# Mutating a minibinder against a helix-turn-helix transcriptional regulator

The target is a helix-turn-helix transcriptional regulator from Pseudomonadota.

Target sequence: MEDRYAYIIEAAKGLFIRYGVKRTGMNDIAEAASISRQTLYKAFANKDEVLQATIRSLADKVVLDIEAGLGKAEGLGAQLDVIFKHTVIEHYDFLQSSPNAEDIIAGVTASSQEELEAGAQRNTEIIARVLVPYSGSIEKCGLIVSQYADFVQRSATAAKYNAKSRKHLLELLAALRVSALKVTGAS

Starting binder sequence: SKKFSKKERENFKLAFLDYASEQYKKLKEEDDDDDDSEEKEKKLEKKIEKLFKKLVKALGFEE

This is the structural model for those sequences.
């Protein structure tokens, strides 16, 4: 959908990671993408639009990685492992390794909330999809599939900011995984 | 059926607290210091308590 500008987005992503959002300018992006400033401004009005497109591109890749992994996963537990790997664990590892994590988070928070919410909603919908086969069991617990999926998605996402270590993060995700198996009756 | 260990129950409760914190954070971002913000907070609190009670029952976290 937006892949005709993928080379600009890839160049910008590299700069945001290496130098942060605040210190990356449109001139830097044009130079890294080997295009004129005029060509860049025809595609994106400003840096915020480039950042927003970068966030959408990363979210799209997460979905592709999840779908590929779900094609190989047998059972709800394995499906959740795939989802947590790509939506939580990889993101946690990236933030832990990034020299500019604070600046990147601040920039994304300031200008890309709609893109973050859209990504979170897509993740919730994927979780709901793997839960749908168990909707009867979930409803017997007094829960709605979409409500439970939203809880799982938000709890897992929050865990990467509140976990005391990578081990603790995995333990929090394991507890969510066990809860899902219990609520659904899946083995 | 799968049993929760004591550690898993504690971690699930922590994960639920994280969820609750995020819900309150979103409420503060949408709201201002007007007269009905306290009522909205109480309404959210009831929703969160209701969800927790349903989960505790479903998971067998009983006394």
């Amino acid at each position: 959908m937006e892949d005709r500008y993928a080379y600009i987005i890839e160049a910008a992503k590299g700069l945001f990671i290496r130098y942060g959002v605040k210190r990356t300018g449109m001139n830097d992006i044009a130079e890294a993408a080997s295009i004129s400033r005029q060509t860049l401004y025809k595609a994106f009005a400003n840096k915020d639009e480039v950042l927003q497109a970068t966030i959408r591109s990363l979210a799209d890749k997460v979905v592709l990685d999840i779908e590929a992994g779900l094609g190989k996963a047998e059972g709800l537990g394995a499906q959740l492992d795939v989802i947590f790997k790509h939506t939580v664990i990889e993101h946690y590892d990236f933030l832990q390794s990034s020299p500019n994590a604070e600046d990147i988070i601040a920039g994304v928070t300031a200008s890309s909330q709609e893109e973050l919410e859209a990504g979170a909603q897509r993740n919730t919908e994927i979780i709901a999809r793997v839960l749908v086969p168990y909707s009867g069991s979930i409803e017997k617990c007094g829960l709605i599939v979409s409500q439970y999926a939203d809880f799982v998605q938000r709890s897992a996402t929050a865990a990467k900011y509140n976990a005391k270590s990578r081990k603790h993060l995995l333990e929090l995700l394991a507890a969510l995984r066990v809860s899902a198996l219990k609520v659904t009756g899946a083995s | 059926s799968k049993k929760f260990s004591k550690k898993e129950r504690e971690n699930f409760k922590l994960a639920f607290l994280d969820y609750a914190s995020e819900q309150y954070k979103k409420l503060k971002e949408e709201d201002d210091d007007d007269d009905d913000s306290e009522e909205k907070e109480k309404k959210l609190e009831k929703k969160i308590e209701k969800l927790f009670k349903k989960l505790v029952k479903a998971l067998g976290f009983e006394e």

All structures and binding outcomes here are computed predictions, not measurements.

## Trial 1: F12D

With the starting design as the template, F12D sharply reduces predicted binding. Phe12, in the binder's first helix, rests against target Phe151, Leu176 and Ser179, and the aspartate variant cannot be placed reliably. A short, charged side chain probably loses that packing and is costly to bury against a largely nonpolar patch.

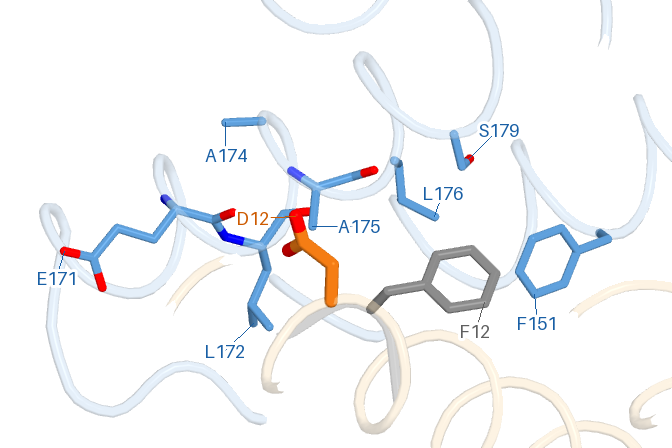
F12D laid onto the template's pose, with the old side chain gray, the new one orange and target residues, including Phe151, Leu176 and Ser179, blue. These views use one predicted model apiece and draw its polar contacts as dashes; the text follows the consensus of the predictions, so the two can differ.

## Trial 2: K54L

K54L is strongly disfavored by the calculation. Lys54, in the binder's second helix, lies along target loop residues Gly142 and Leu143 and hydrogen-bonds to the Gly142 backbone. A leucine side chain cannot donate that bond, which may be why no dependable binding mode emerges.

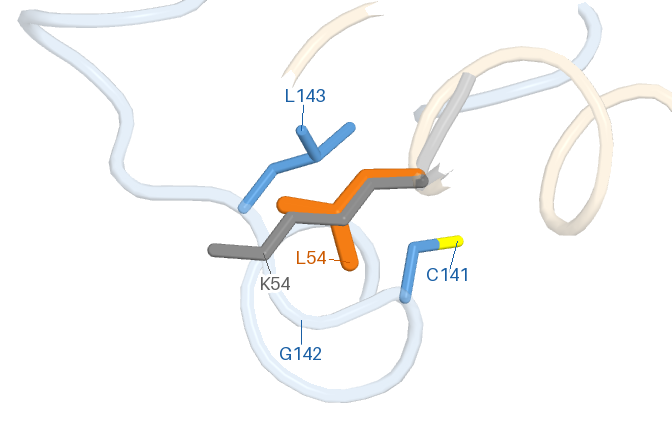
K54L beside target Cys141, Gly142 and Leu143.

## Trial 3: K7Y/E8D/F12H

Predicted affinity decreases steeply with K7Y/E8D/F12H. In the template's first helix, Lys7 forms a salt bridge with target Glu171, while Glu8 only grazes target Ala175 and Val178. The variant's placement is uncertain. Given trial 1, a more polar residue at binder position 12 is a plausible cause, but the three effects cannot be separated.

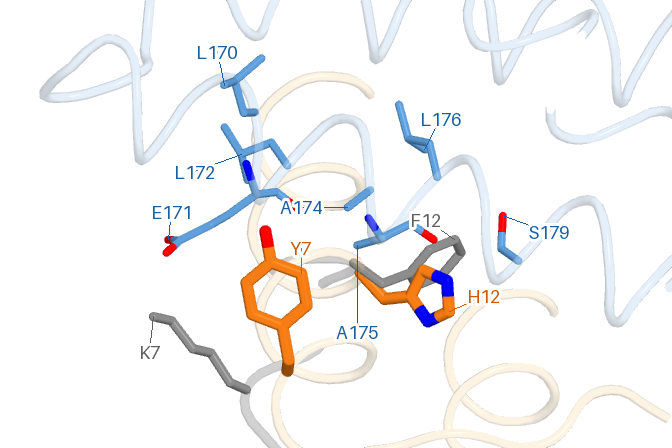
F12H and K7Y laid onto the template's pose, near target Glu171, Leu176 and Ser179.

## Trial 4: N11D/D18M/Q23E

The predicted effect of N11D/D18M/Q23E, all in the first helix, is strongly negative. In the template, Asn11 contacts target Glu171 and Leu172, Asp18 touches target Ala158 and hydrogen-bonds to target Asn162, and Gln23 brushes target Arg154. The mutations could put an acid beside Glu171 and remove the hydrogen bond, but there is no trustworthy complex to check this against.

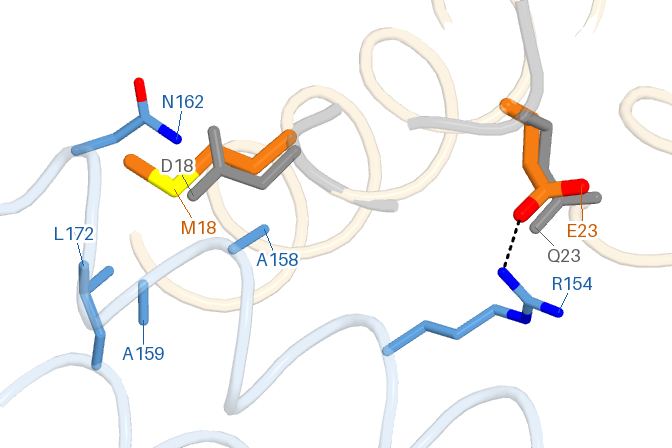
D18M and Q23E with target Arg154, Ala158, Asn162 and Leu172.

## Trial 5: F4L

F4L greatly improves predicted binding, and this variant becomes the template. In the binder's N-terminal loop, Phe4 sits against target Val178 and Ser179, whereas Leu4 sits against target Val178 and Lys182. Binder Glu8 also settles onto Val178.

Some contacts go: binder Lys2 leaves target Val178, binder Leu55 leaves target Leu143, and the backbone of binder Ala15 loses its hydrogen bond to target Ser155. The smaller hydrophobic side chain may fit the target helix more comfortably, though the contacts alone do not explain so large a gain.

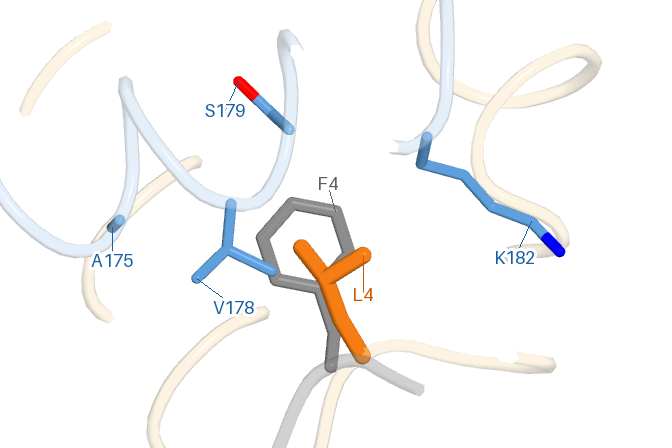
F4L against target Val178, Ser179 and Lys182.

## Trial 6: N11D

With N11D alone, the modelled interface deteriorates severely. Binder Asn11 leans on target Leu172, but Asp11 holds no consistent contact. The binder shifts, losing both its Lys2 backbone hydrogen bond with target Lys182 and its Asp18 contact with target Ala158. Repulsion from nearby target Glu171 may be enough to unsettle this particular template.

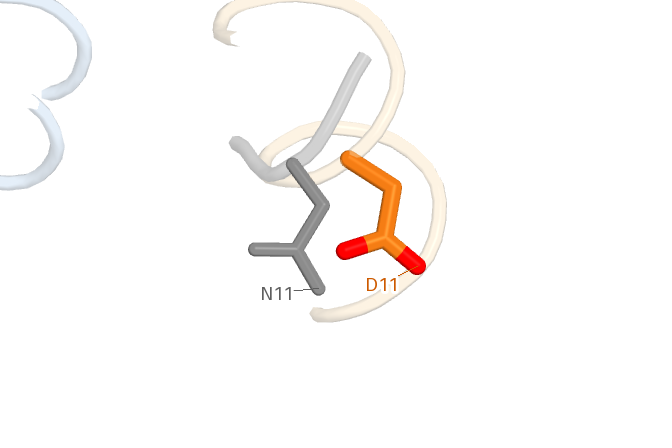
N11D with the old binder laid onto the new pose and no target residue close enough to draw.

## Trial 7: K3E/Y24L

Predicted affinity increases with K3E/Y24L, and both mutations join the template. Binder Lys3, in the N-terminal loop, has no lasting partner, while Glu3 just reaches target Lys182. Position 24, in the first helix, stays off the target either way. Binder Glu22 now touches target Ala158 and hydrogen-bonds to target Asn162, although the binder's Lys2 backbone bond is lost. Reversing the charge near Lys182 plausibly helps, but neither mutation is tested alone here.

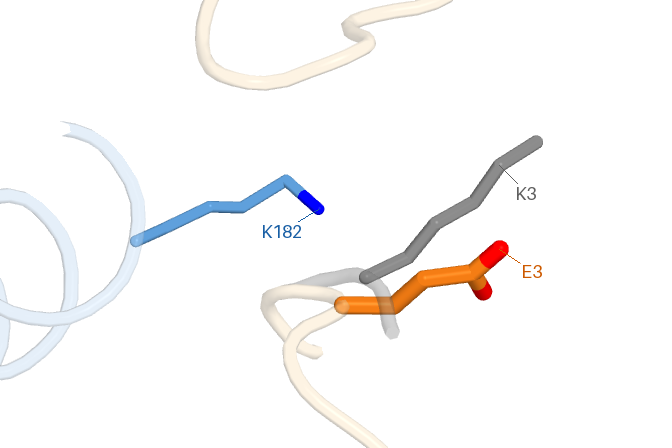
K3E near target Lys182.

## Trial 8: K2V/L14T/Q23E

K2V/L14T/Q23E is favored by the calculation, and all three mutations are carried forward. Each old residue only skims the target. Now binder Val2 packs against target Leu181 and makes a backbone hydrogen bond with target Lys182. In the first helix, Thr14 meets target Leu172 and Glu23 forms a salt bridge with target Arg154. Binder Glu3 also gains a salt bridge to Lys182. Both packing and charge pairing may contribute, so the credit belongs to the set.

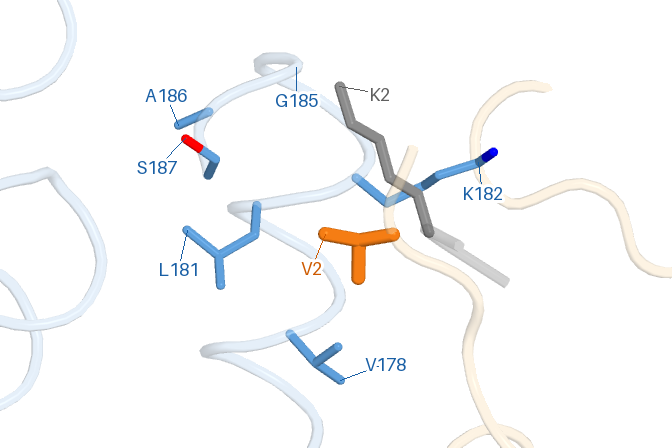
K2V with target Val178, Leu181, Lys182 and their neighbors.

## Trial 9: N11D

On this template, N11D leaves predicted binding essentially unchanged and is not kept. Binder Asn11 now has only glancing contact with target Glu171, Leu172 and Ala175, and Asp11 sits near the like charge of Glu171. The contrast with trial 6 suggests that the contacts gained since then make the binder less dependent on this position.

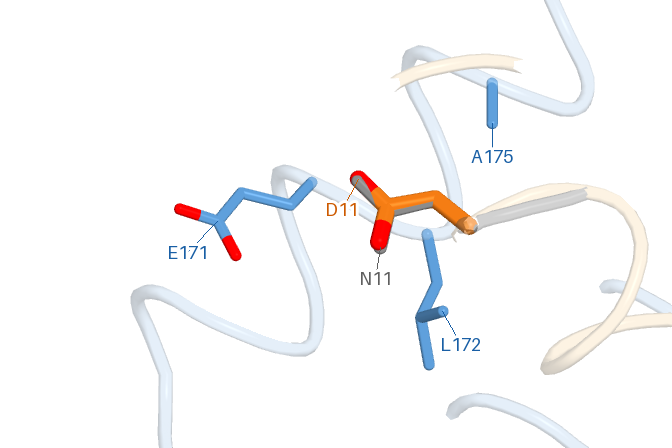
N11D near target Glu171, Leu172 and Ala175.

## Trial 10: N11D/K47E

The predicted effect of N11D/K47E is about neutral, so the template stands. Binder Asp11 again lies near target Glu171. Position 47, in the second helix, has no stable target contact as lysine or glutamate, which may explain why its charge matters little.

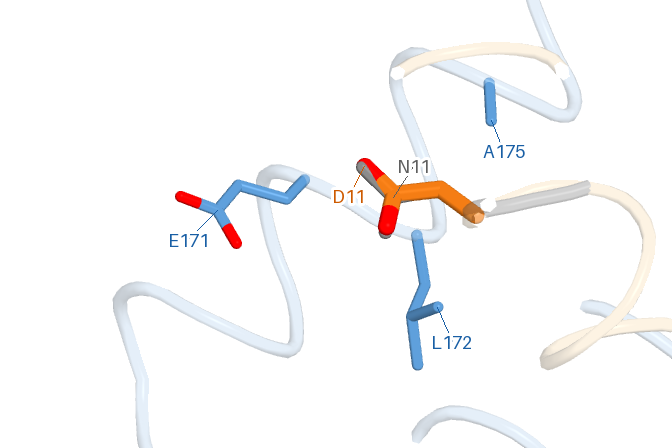
N11D, from the double mutant, beside target Glu171, Leu172 and Ala175.

## Trial 11: R9K/L55F

R9K/L55F greatly reduces predicted binding. Binder Arg9, in the first helix, does not engage the target, whereas Leu55, in the second, nestles against target Tyr148 and Phe151. The variant has no convincing docked arrangement. The bulkier phenylalanine is the likelier cause, though this pair does not establish it.

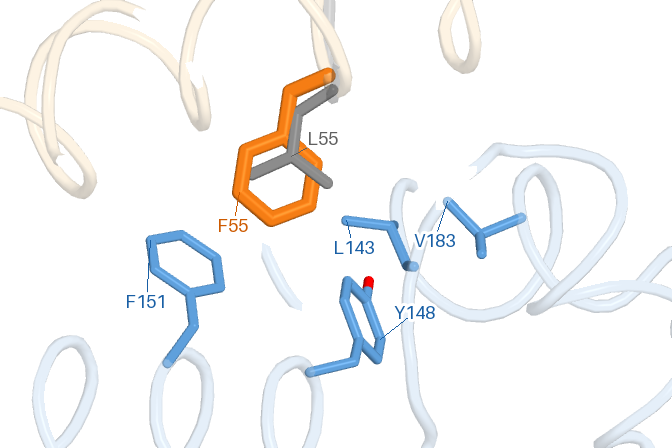
L55F among target Leu143, Tyr148, Phe151 and Val183.

## Trial 12: N11D/K28R/L55F

The calculation heavily disfavors N11D/K28R/L55F, and the binder's position is again unresolved. N11D alone is tolerated on this template, and binder Lys28, in the first helix, has no regular target partner. Suspicion therefore falls on disturbed packing at target Tyr148 and Phe151.

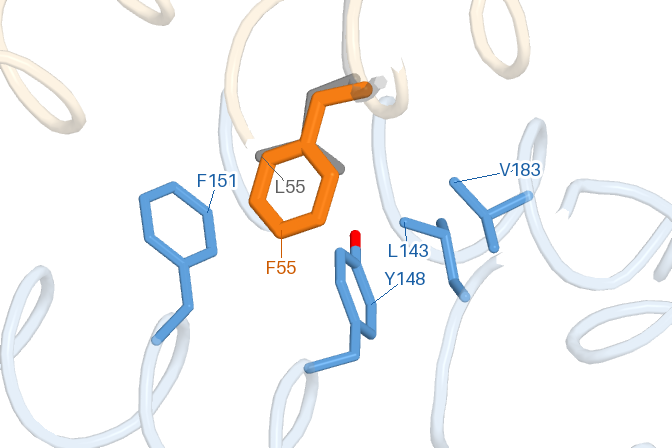
L55F, from the triple mutant, with target Leu143, Tyr148 and Phe151.

## Trial 13: K7N

Predicted affinity holds roughly steady with K7N, which is not adopted. Binder Lys7 forms a salt bridge with target Glu171 in the starting design but hardly reaches it in this template. Asn7 makes no persistent contact, and there is apparently little left to lose.

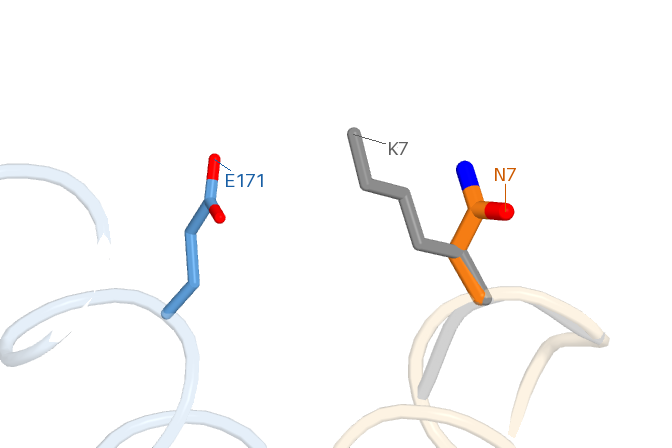
K7N near target Glu171.

## Trial 14: D18M

D18M makes little difference to predicted binding, and the template keeps Asp18. The aspartate contacts target Ala158 and Asn162, while methionine contacts target Asn162 and Leu172. This looks like an even trade at a position that does not require a charge.

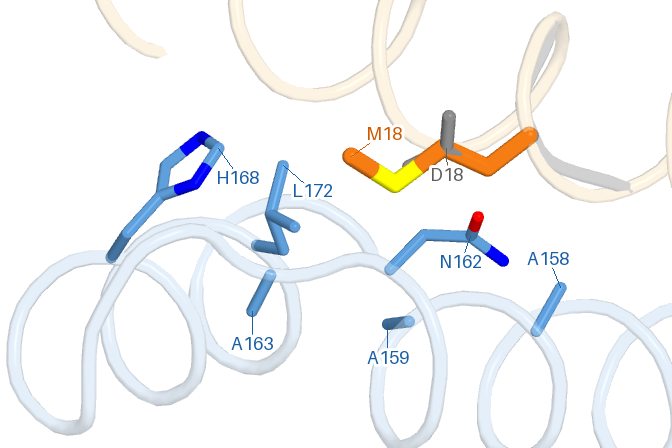
D18M with target Ala158, Asn162 and Leu172.

## Trial 15: N11D/D18M/L55F

The modelled interface deteriorates badly with N11D/D18M/L55F, leaving no reliable complex to inspect. The first two mutations are each neutral on this template. That again points toward replacing binder Leu55 beside target Tyr148 and Phe151, although a combined effect remains possible.

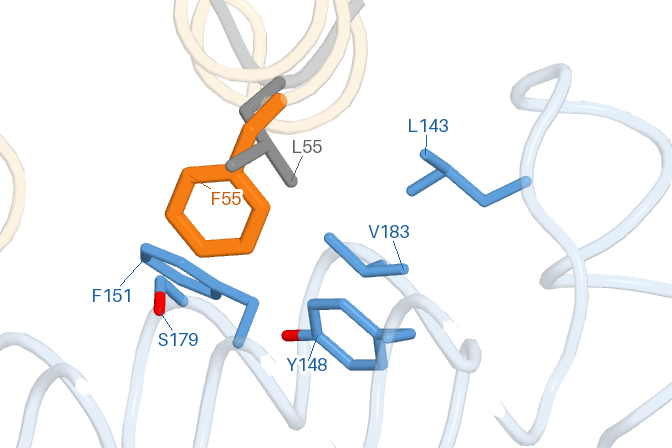
L55F laid onto the template's pose, near target Leu143, Tyr148 and Phe151.

## Trial 16: N11I/E22N/L51W

N11I/E22N/L51W has a large negative predicted effect. In the template, Asn11 is peripheral, Glu22 contacts target Ala158 and hydrogen-bonds to target Asn162, and Leu51, in the second helix, rests on target Phe151. Tryptophan might crowd Phe151, and the shorter Asn22 might fall short of Asn162. With the variant's placement in doubt, no single mutation can be blamed.

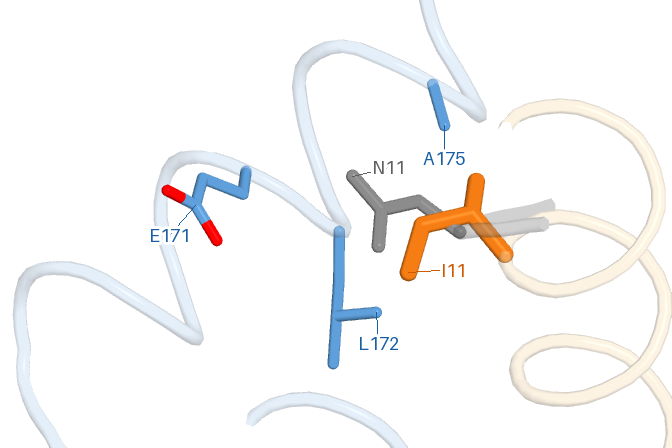
N11I laid onto the template's pose, beside target Glu171, Leu172 and Ala175.

## Trial 17: L55F

By itself, L55F decreases predicted affinity sharply. Binder Phe55 keeps leucine's contacts with target Tyr148 and Phe151 and adds target Leu143. However, binder Leu51 comes off Phe151, and binder Glu22 loses its hydrogen bond to target Asn162. The larger ring seems to gain local contact at the expense of the wider fit, which could also account for trials 11, 12 and 15.

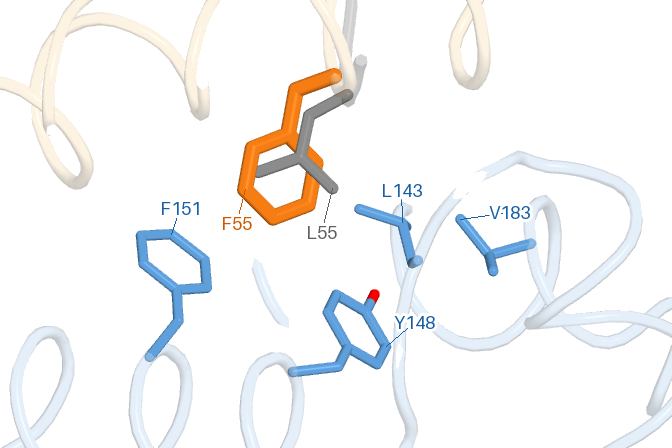
L55F against target Leu143, Tyr148, Phe151 and Val183.

## Trial 18: E3K/D18M/K28R

Predicted binding is about unchanged with E3K/D18M/K28R, so the template stays. Restoring binder Lys3 removes the salt bridge to target Lys182, Met18 again trades target Ala158 for Leu172, and binder position 28 remains out of contact. The salt bridge appears dispensable here, unless the other mutations offset its loss.

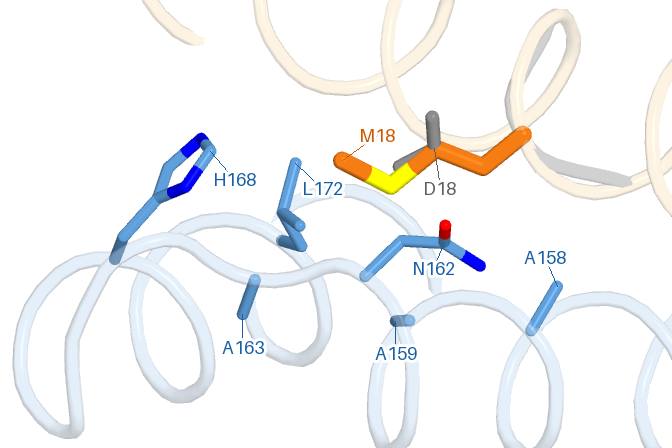
D18M, from the triple mutant, near target Ala158, Asn162 and Leu172.

## The final design: K2V/K3E/F4L/L14T/Q23E/Y24L

The best design overall is the template from trial 8. Its predicted binding is greatly improved over the start, and its interface is modelled with confidence.

Final binder sequence: SVELSKKERENFKTAFLDYASEELKKLKEEDDDDDDSEEKEKKLEKKIEKLFKKLVKALGFEE

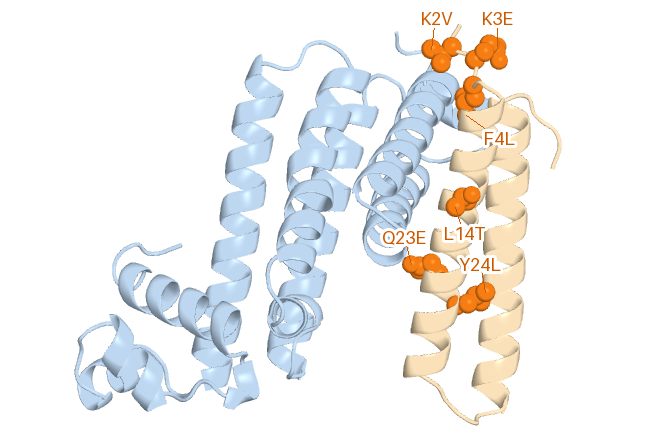
The whole final complex, with the target pale blue, the binder pale orange and side chains that differ from the start as orange spheres.

The predictions favor a closely fitted hydrophobic cluster around target Phe151, made by binder Phe12, Phe16, Tyr19, Leu51 and Leu55. Single mutations support phenylalanine over aspartate at position 12 and leucine over phenylalanine at 55. They also favor leucine at binder position 4, against target Val178, and lysine at 54, where it can hydrogen-bond to the target Gly142 backbone.

Around that core, the favored binder has Val2 on target Leu181, Thr14 on target Leu172, and glutamates at 3, 22 and 23 facing target Lys182, Asn162 and Arg154, though the evidence comes only from combined mutations. Binder positions 7, 18, 28 and 47 tolerate the substitutions tried on the final template.

The calculations argue against putting a charge at binder position 12, removing the hydrogen-bond donor at 54, or using phenylalanine in place of leucine at 4 or 55. Aspartate at 11, near target Glu171, is neutral at best and strongly disfavored on an earlier template.